# Reshaping a nanobody against a bacterial plasmid stabilization protein

The target is a bacterial plasmid stabilization protein, possibly a single domain of it.

Target sequence: MYKILIKKSAEKDIDGINEPYLSAIINDIESLKENPRNINVKKLVNKSNEYRLRVGDYRVLFFIEEEEKVIKISRVIHRKDAYK

Starting nanobody: EVQLVESGGGTVQPGGSLRLSCEVSGTLNGIYIAGWDRQAPGKQRELVATITSSGGITYADSVKGRFAISRDKDKNTVYLEMNNLKPEDTAVYYCDVIQFSSSTGELYRSWGQGTQVTVSS

Modelled complex:
């Protein structure tokens, strides 16, 4: 299936997230290995390989490198911070 | 990666108690989530409880107030204390860990073999 790599920016984002949200986010990220285009995923407009996974009030931003079968998690942000 | 070995399952009467143990071998550091899932015959695997590297704890609604998860860092062991057990708690209980590799950033998930818990009247 896909390999999931976390970028430093997303690692920092995750450090600031408390339960119960952290567990839900990590589990939903892990599920991308089998289905990176599930019902909670949307492709970002005007981006070639960028996607957003919705987990409650959080958004997980990621890239798909199809040739290598790699998902790179770039950000994990609260939807309120998406207006900044 | 880590290897996980569960123990402490068994058969008890309703209202009884059990303590599950999950011994973790290998290196468990950085960001991780350790926890317990369970699967009853013919049902989907469901989350029971989690404990994070920062000490955050969650429980499924069905077990709140009856189950307690903890970690002993000195013994590298994750515990699930199960009290006031009910027939509906009958399942195979699995320990699992999700962690990010500190060297590559790769997400890994490790599962134990599972331990049977049976609550029979």
């Amino acid at each position: 299936m896909y390999k999931i790599l976390i970028k430093k920016s997303a690692e920092k984002d995750i450090d600031g997230i408390n339960e119960p949200y952290l567990s839900a986010i990590i589990n939903d990220i892990e599920s991308l290995k089998e289905n990176p285009r599930n019902i909670n995923v949307k492709k970002l407009v005007n981006k070639s390989n960028e996607y957003r996974l919705r987990v409650g009030d959080y958004r997980v931003l990621f890239f798909i490198e199809e040739e290598e079968k790699v998902i790179k998690i770039s950000r994990v942000i609260h939807r309120k911070d998406a207006y900044k | 990666e880590v290897q996980l070995v569960e123990s402490g399952g068994g058969t008890v009467q309703p209202g009884g108690s059990l303590r599950l143990s999950c011994e973790v071998s290998g290196t468990l550091n950085g960001i991780y989530i350790a926890g317990w899932d369970r699967q009853a015959p013919g049902k989907q695997r469901e989350l029971v409880a989690t404990i994070t590297s920062s000490g955050g704890i969650t429980y499924a609604d069905s077990v709140k107030g009856r189950f307690a998860i903890s970690r002993d860092k000195d013994k590298n062991t994750v515990y699930l204390e199960m009290n006031n057990l009910k027939p509906e708690d009958t399942a195979v209980y699995y320990c699992d860990v999700i962690q990010f590799s500190s060297s590559t950033g790769e997400l890994y998930r490790s599962w134990g073999q599972g331990t049977q818990v049976t609550v029979s009247s």

The site comprises a strand around target Ile4 and Ile6, neighboring helices bearing hydrophobic Ile14 and Ile26 and acidic Glu11 and Glu30, and a loop containing Glu19. The nanobody's third binding loop, CDR3, paired with the strand, while CDR1 touched the helices and CDR2 the loop. Numbering is sequential along each chain, not by antibody convention.

All structures and changes in binding described here were predicted, not measured. Each variant was made from the running best, initially the starting nanobody, and compared with it.

## Gly105 to Asp

This CDR3 substitution was predicted to destabilize the complex greatly. Gly105 had formed a backbone hydrogen bond with target Ile6, and the variant could not be placed reliably. A negative charge may be unwelcome so near the target's Glu11.

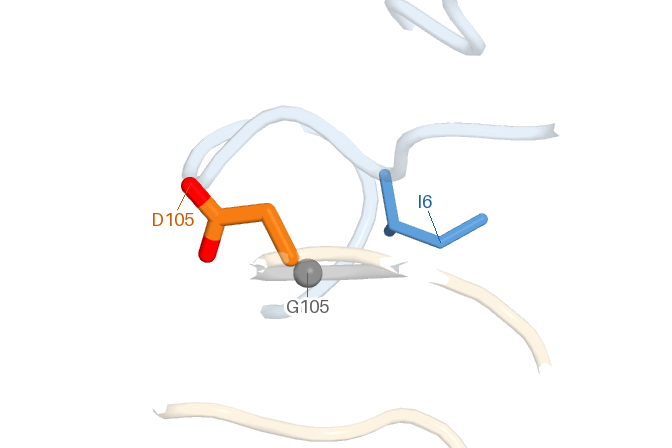
Gly105 to Asp beside target Ile6, with the old side chain gray, the new one orange and target residues blue. The close-ups each come from a single predicted structure, whose polar contacts are dashed; a bond that most other predictions lack is treated as absent in the text.

## Leu107 to Met

Methionine at CDR3 position 107 was predicted to destabilize the complex. Leucine had paired its backbone with target Ile4, packed against Ile4 and Glu30, and accepted a hydrogen bond from Lys33. The variant's pose was uncertain, but a flexible chain may fill this space less well than branched leucine.

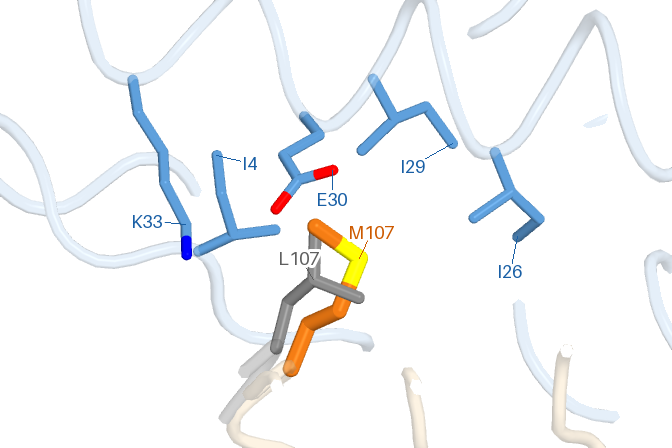
Leu107 to Met among target Ile4, Ile26, Ile29, Glu30 and Lys33.

## Thr58 to Ser

Changing CDR2's Thr58 to serine was also predicted to be destabilizing. Threonine had no lasting target contact, and serine only grazed target Glu19 and Pro20. Nanobody Ile33 lost its packing against target Ser23, so the cost may have been indirect.

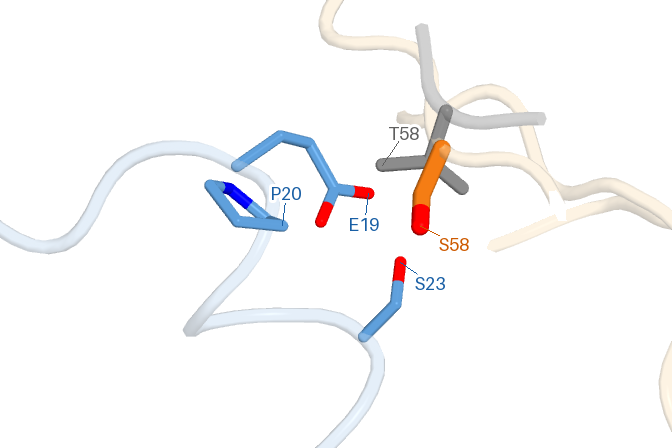
Thr58 to Ser near target Glu19, Pro20 and Ser23.

## Phe100 to Tyr, Leu107 to Phe and Arg109 to Lys

Together, these CDR3 substitutions were predicted to destabilize the complex severely. Phe100 had rested on target Ile6, Ile14 and Ile26, Leu107 had gripped the strand, and Arg109 had a hydrogen bond to Asn27 and a salt bridge to Glu30. No dependable pose emerged. Extra bulk may have crowded the interface, but no single change could be blamed.

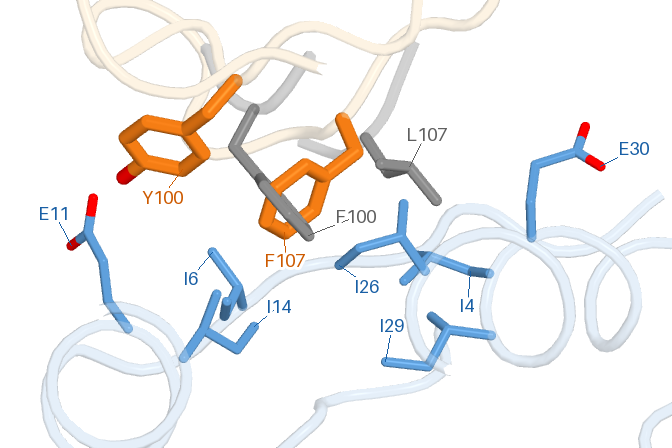
Leu107 to Phe and Phe100 to Tyr, laid onto the earlier pose, near target Ile4, Ile6, Ile14 and Ile26.

## Ile33 to Lys

A large destabilization was predicted for lysine at CDR1 position 33. Isoleucine had packed against Ser23 and Ile26 on the target helix, whereas the variant had no trustworthy pose. Burying a charge there would probably cost water interactions that nothing replaces.

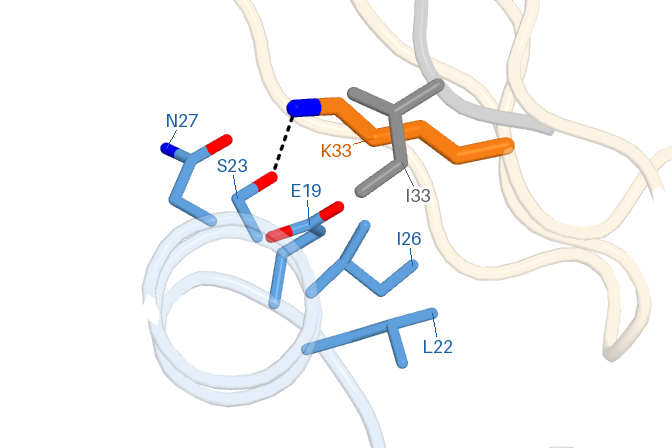
Ile33 to Lys facing target Leu22, Ser23, Ile26 and Asn27.

## Gly56 to Phe and Gly105 to Arg

This pair was predicted to stabilize the complex and became the running best. In CDR2, Gly56 had hardly reached target Glu19, while phenylalanine packed against both Glu19 and Pro20. Arg105 kept the backbone pairing with target Ile6, added another hydrogen bond to that backbone, lay against Lys8 and formed a salt bridge with Glu11.

Surrounding contacts shifted: nanobody Leu107 gained target Ile26 but lost Lys33, and Ile98 moved from target Ile26 to Glu30. Both new side chains plausibly helped, though neither was introduced alone.

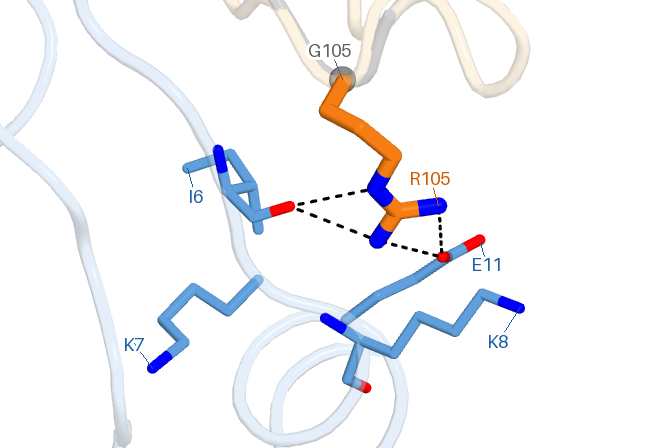
Gly105 to Arg beside target Ile6, Lys7, Lys8 and Glu11.

## Ile98 to Lys

Lysine at CDR3 position 98 was predicted to destabilize the complex. It exchanged isoleucine's packing against target Glu30 for a hydrogen bond to Asn27, with no salt bridge. The polar contact apparently did not repay the lost packing.

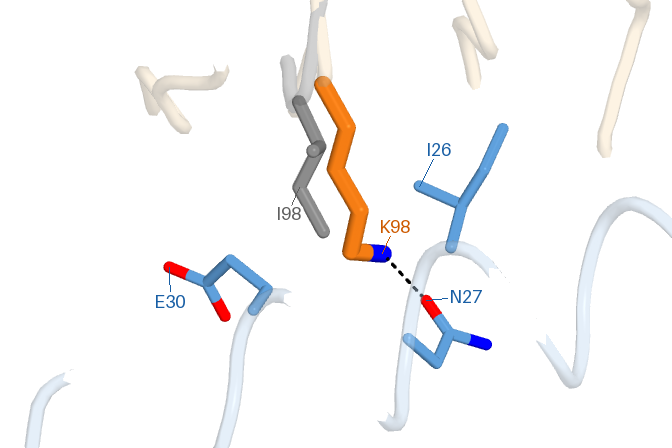
Ile98 to Lys near target Ile26, Asn27 and Glu30.

## Arg105 to Leu

Replacing the new arginine with leucine was predicted to be destabilizing. Backbone pairing with target Ile6 survived, but the extra hydrogen bond, the Lys8 packing and the Glu11 salt bridge disappeared. Although nanobody Leu107 regained its bond to target Lys33, the result suggested that position 105 benefits from a long, positive side chain.

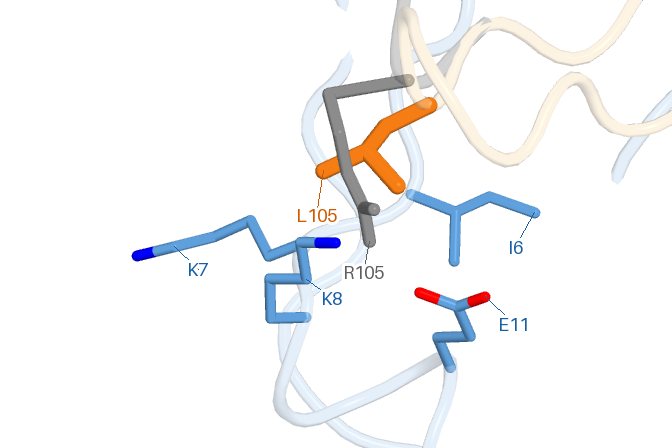
Arg105 to Leu beside target Ile6, Lys8 and Glu11.

## Thr104 to Ala

Trimming CDR3's Thr104 to alanine was predicted to destabilize the complex. Both residues merely brushed target Leu5, so the contacts did not explain the loss.

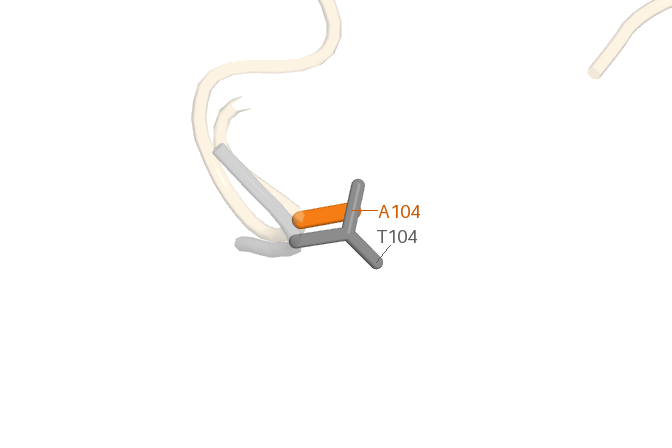
Thr104 to Ala, with no target residue close enough to be drawn.

## Arg105 to Lys

With lysine at position 105, predicted stability was essentially unchanged, and arginine stayed. Lysine retained the backbone pairing with target Ile6 and the Glu11 salt bridge, while dropping arginine's other contacts. Set beside the leucine variant, this suggested that positive charge mattered more than arginine's particular shape.

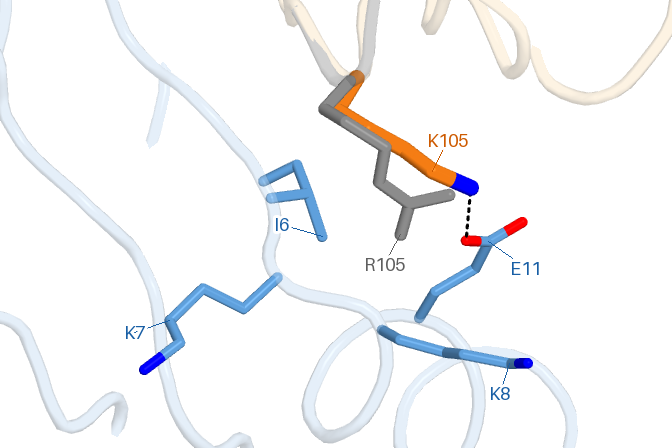
Arg105 to Lys beside target Ile6, Lys8 and Glu11.

## Phe100 to Leu

This CDR3 substitution was predicted to destabilize the complex. Leucine touched target Ile6 and Glu11, just as phenylalanine did in the running best. Around it, target Ile26 lost contact with nanobody Leu107 and gained Tyr32 and Ile98. The smaller side chain may have rearranged the packing unfavorably in this background.

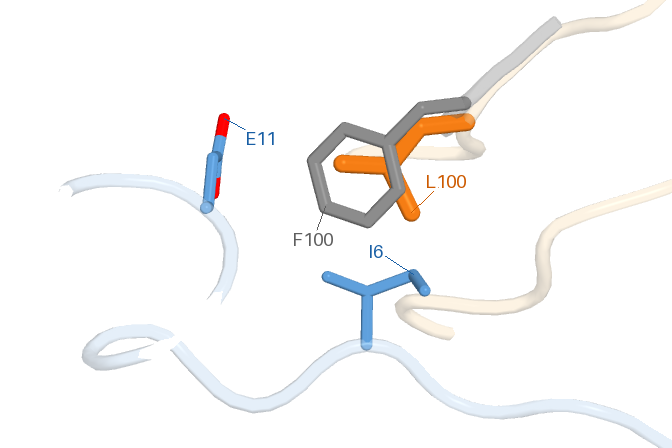
Phe100 to Leu against target Ile6 and Glu11.

## Ile31 to Tyr

Tyrosine at CDR1 position 31 was predicted to stabilize the complex and was carried forward. Isoleucine had by now only a marginal hold on target Ile14 and Ile26. Tyrosine packed against Leu22 and hydrogen-bonded to Glu19 and the backbone of Ser23. A long ring with a polar tip seems suited to this border between hydrophobic and polar surface.

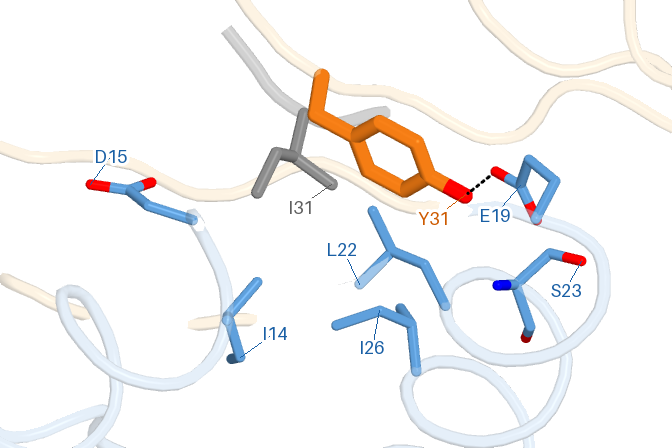
Ile31 to Tyr among target Ile14, Glu19, Leu22, Ser23 and Ile26.

## Tyr31 to Phe, Arg105 to Lys and Leu107 to Asn

The combination was predicted to destabilize the complex sharply, and its pose could not be established. Phenylalanine lacked Tyr31's hydrogen-bonding hydroxyl, and polar asparagine replaced a leucine nestled among target Ile4, Ile6, Ile26 and Ile29. Since Lys105 alone had been tolerated, the other substitutions were the likelier causes.

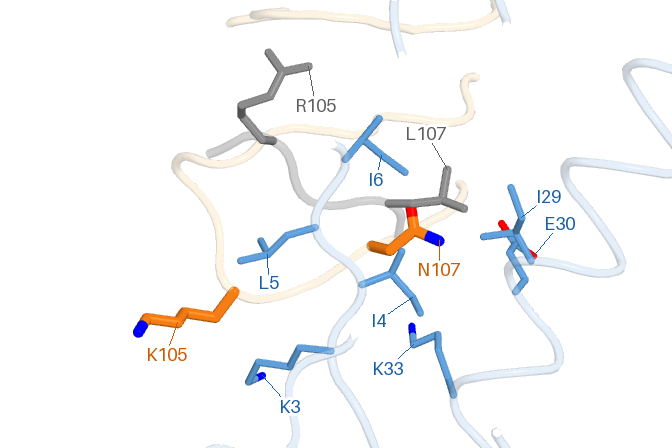
Leu107 to Asn and Arg105 to Lys near target Ile4, Leu5, Ile6, Ile29 and Glu30.

## Ser54 to Arg, Phe100 to Leu and Ser102 to Arg

These substitutions were jointly predicted to stabilize the complex, giving a new running best. In CDR2, Ser54 had scarcely met target Glu19, whereas arginine packed against it and hydrogen-bonded to the Ile17 backbone. Leu100 kept target Ile6 but not Glu11, and CDR3 position 102 had no persistent contact before or after.

Nanobody Thr52 gained a hydrogen bond to target Glu19 and Tyr31 packed more widely, while Arg105 lost its salt bridge. A firmer hold on the target loop may explain the gain, but credit could not be assigned. Leu100, unfavorable alone earlier, may simply have been tolerated.

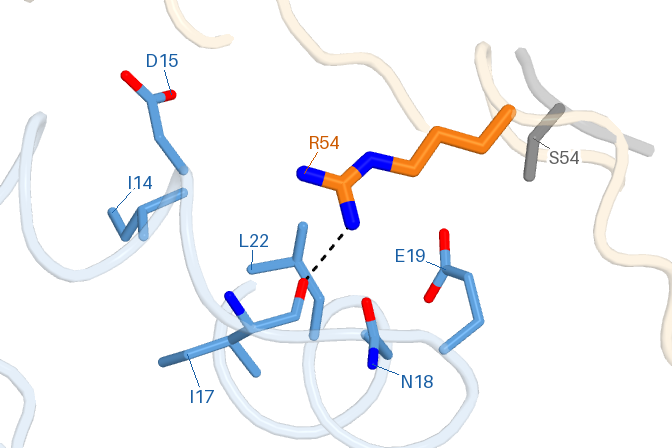
Ser54 to Arg near target Ile17, Asn18 and Glu19.

## Gln99 to Leu

Leucine at CDR3 position 99 was predicted to stabilize the complex and joined the running best. Neither residue touched the target consistently, leaving the gain unexplained by contacts. An effect on the loop's own shape is possible.

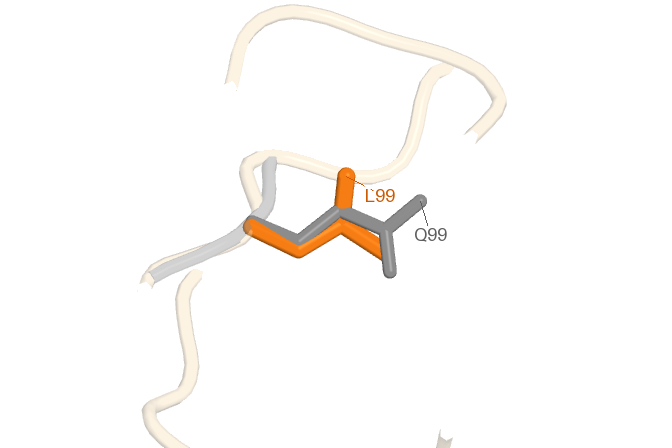
Gln99 to Leu, with no target residue near enough to be shown.

## Ile33 to Val, Phe56 to Ser and Leu100 to Asp

For this set, the prediction was a large destabilization, with no credible pose. Ile33 had covered target Ser23 and Ile26, Phe56 had covered Glu19 and Pro20, and Leu100 had sat against Ile6 and Ile14. Each substitution removed hydrophobic surface, and aspartate also brought negative charge near target Glu11. Their separate costs were unknown.

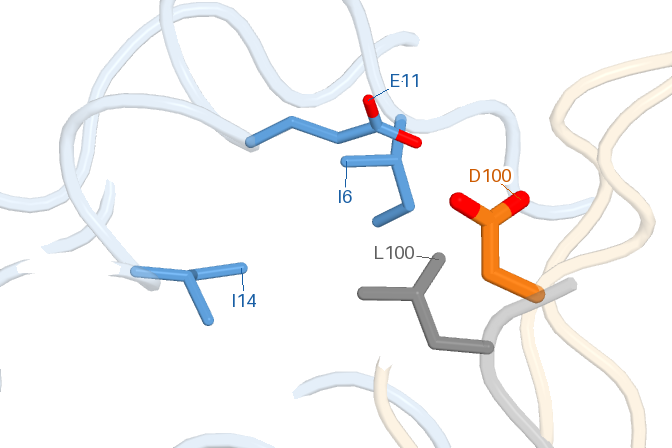
Leu100 to Asp near target Ile6, Glu11 and Ile14.

## Leu100 to Ser

Serine alone at position 100 was predicted to destabilize the complex markedly. It hydrogen-bonded to target Glu11 but gave up leucine's packing against Ile6 and Ile14. Nanobody Arg105 and Leu107 also lost packing, suggesting that hydrophobic bulk here supports the neighboring CDR3 contacts.

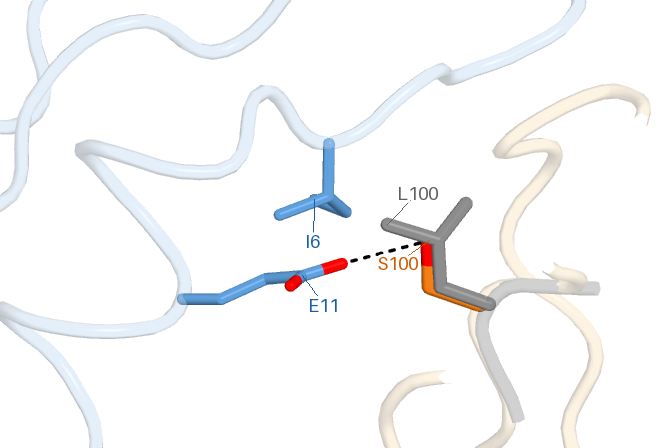
Leu100 to Ser near target Ile6 and Glu11, with the old binder laid onto the new pose.

## Phe56 to Tyr

Adding a hydroxyl to this CDR2 ring was predicted to leave stability about the same, so phenylalanine stayed. Both rings packed against target Glu19 and Pro20, and the hydroxyl found no partner.

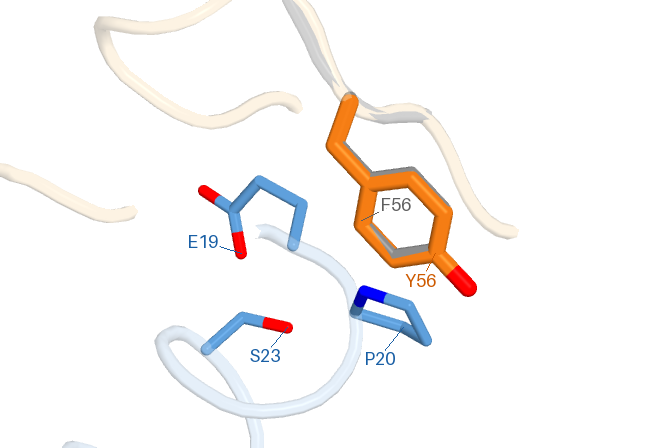
Phe56 to Tyr beside target Glu19, Pro20 and Ser23.

## The resulting nanobody

The best design overall carried Tyr31, Arg54, Phe56, Leu99, Leu100, Arg102 and Arg105 as its changes. Its complex was predicted to be far more stable than the starting one, with a confidently modelled interface.

Final sequence: EVQLVESGGGTVQPGGSLRLSCEVSGTLNGYYIAGWDRQAPGKQRELVATITSRGFITYADSVKGRFAISRDKDKNTVYLEMNNLKPEDTAVYYCDVILLSRSTRELYRSWGQGTQVTVSS

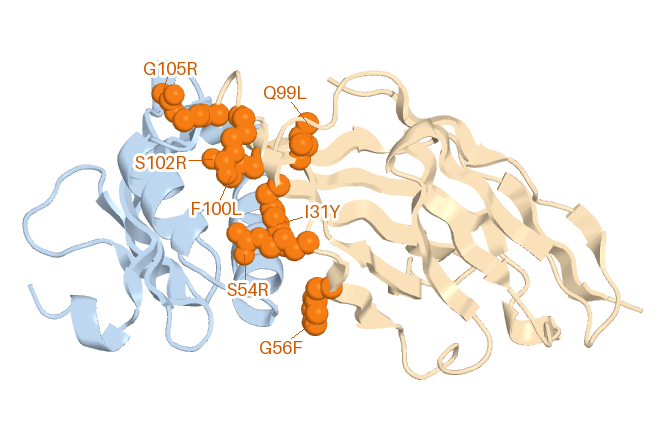
The whole final complex, with the target pale blue, the binder pale orange and side chains that differ from the start as orange spheres.

## What this target wants from a binder

The predictions favored a CDR3 that pairs its backbone with target Ile4 and Ile6 through positions 107 and 105, flanked by hydrophobic packing. Leucine suited position 107, phenylalanine or leucine suited 100 depending on background, and isoleucine was preferred over lysine at 33 and 98.

At the edges, they favored arginine or lysine at 105 near target Glu11, although the final model lacked that salt bridge and placed Arg105 near the like-charged Lys8. Nanobody Arg109 retained its salt bridge to target Glu30. Around target Glu19 and Pro20, the preferred designs combined Tyr31, Thr52, Arg54 and an aromatic ring at 56.

The predictions argued against acid at 105, small polar residues at 100, replacing Leu107, and trading packing for an isolated hydrogen bond. They also favored Thr58, Thr104 and Leu99 despite little or no target contact, so residues outside the contact surface should not be assumed free to change.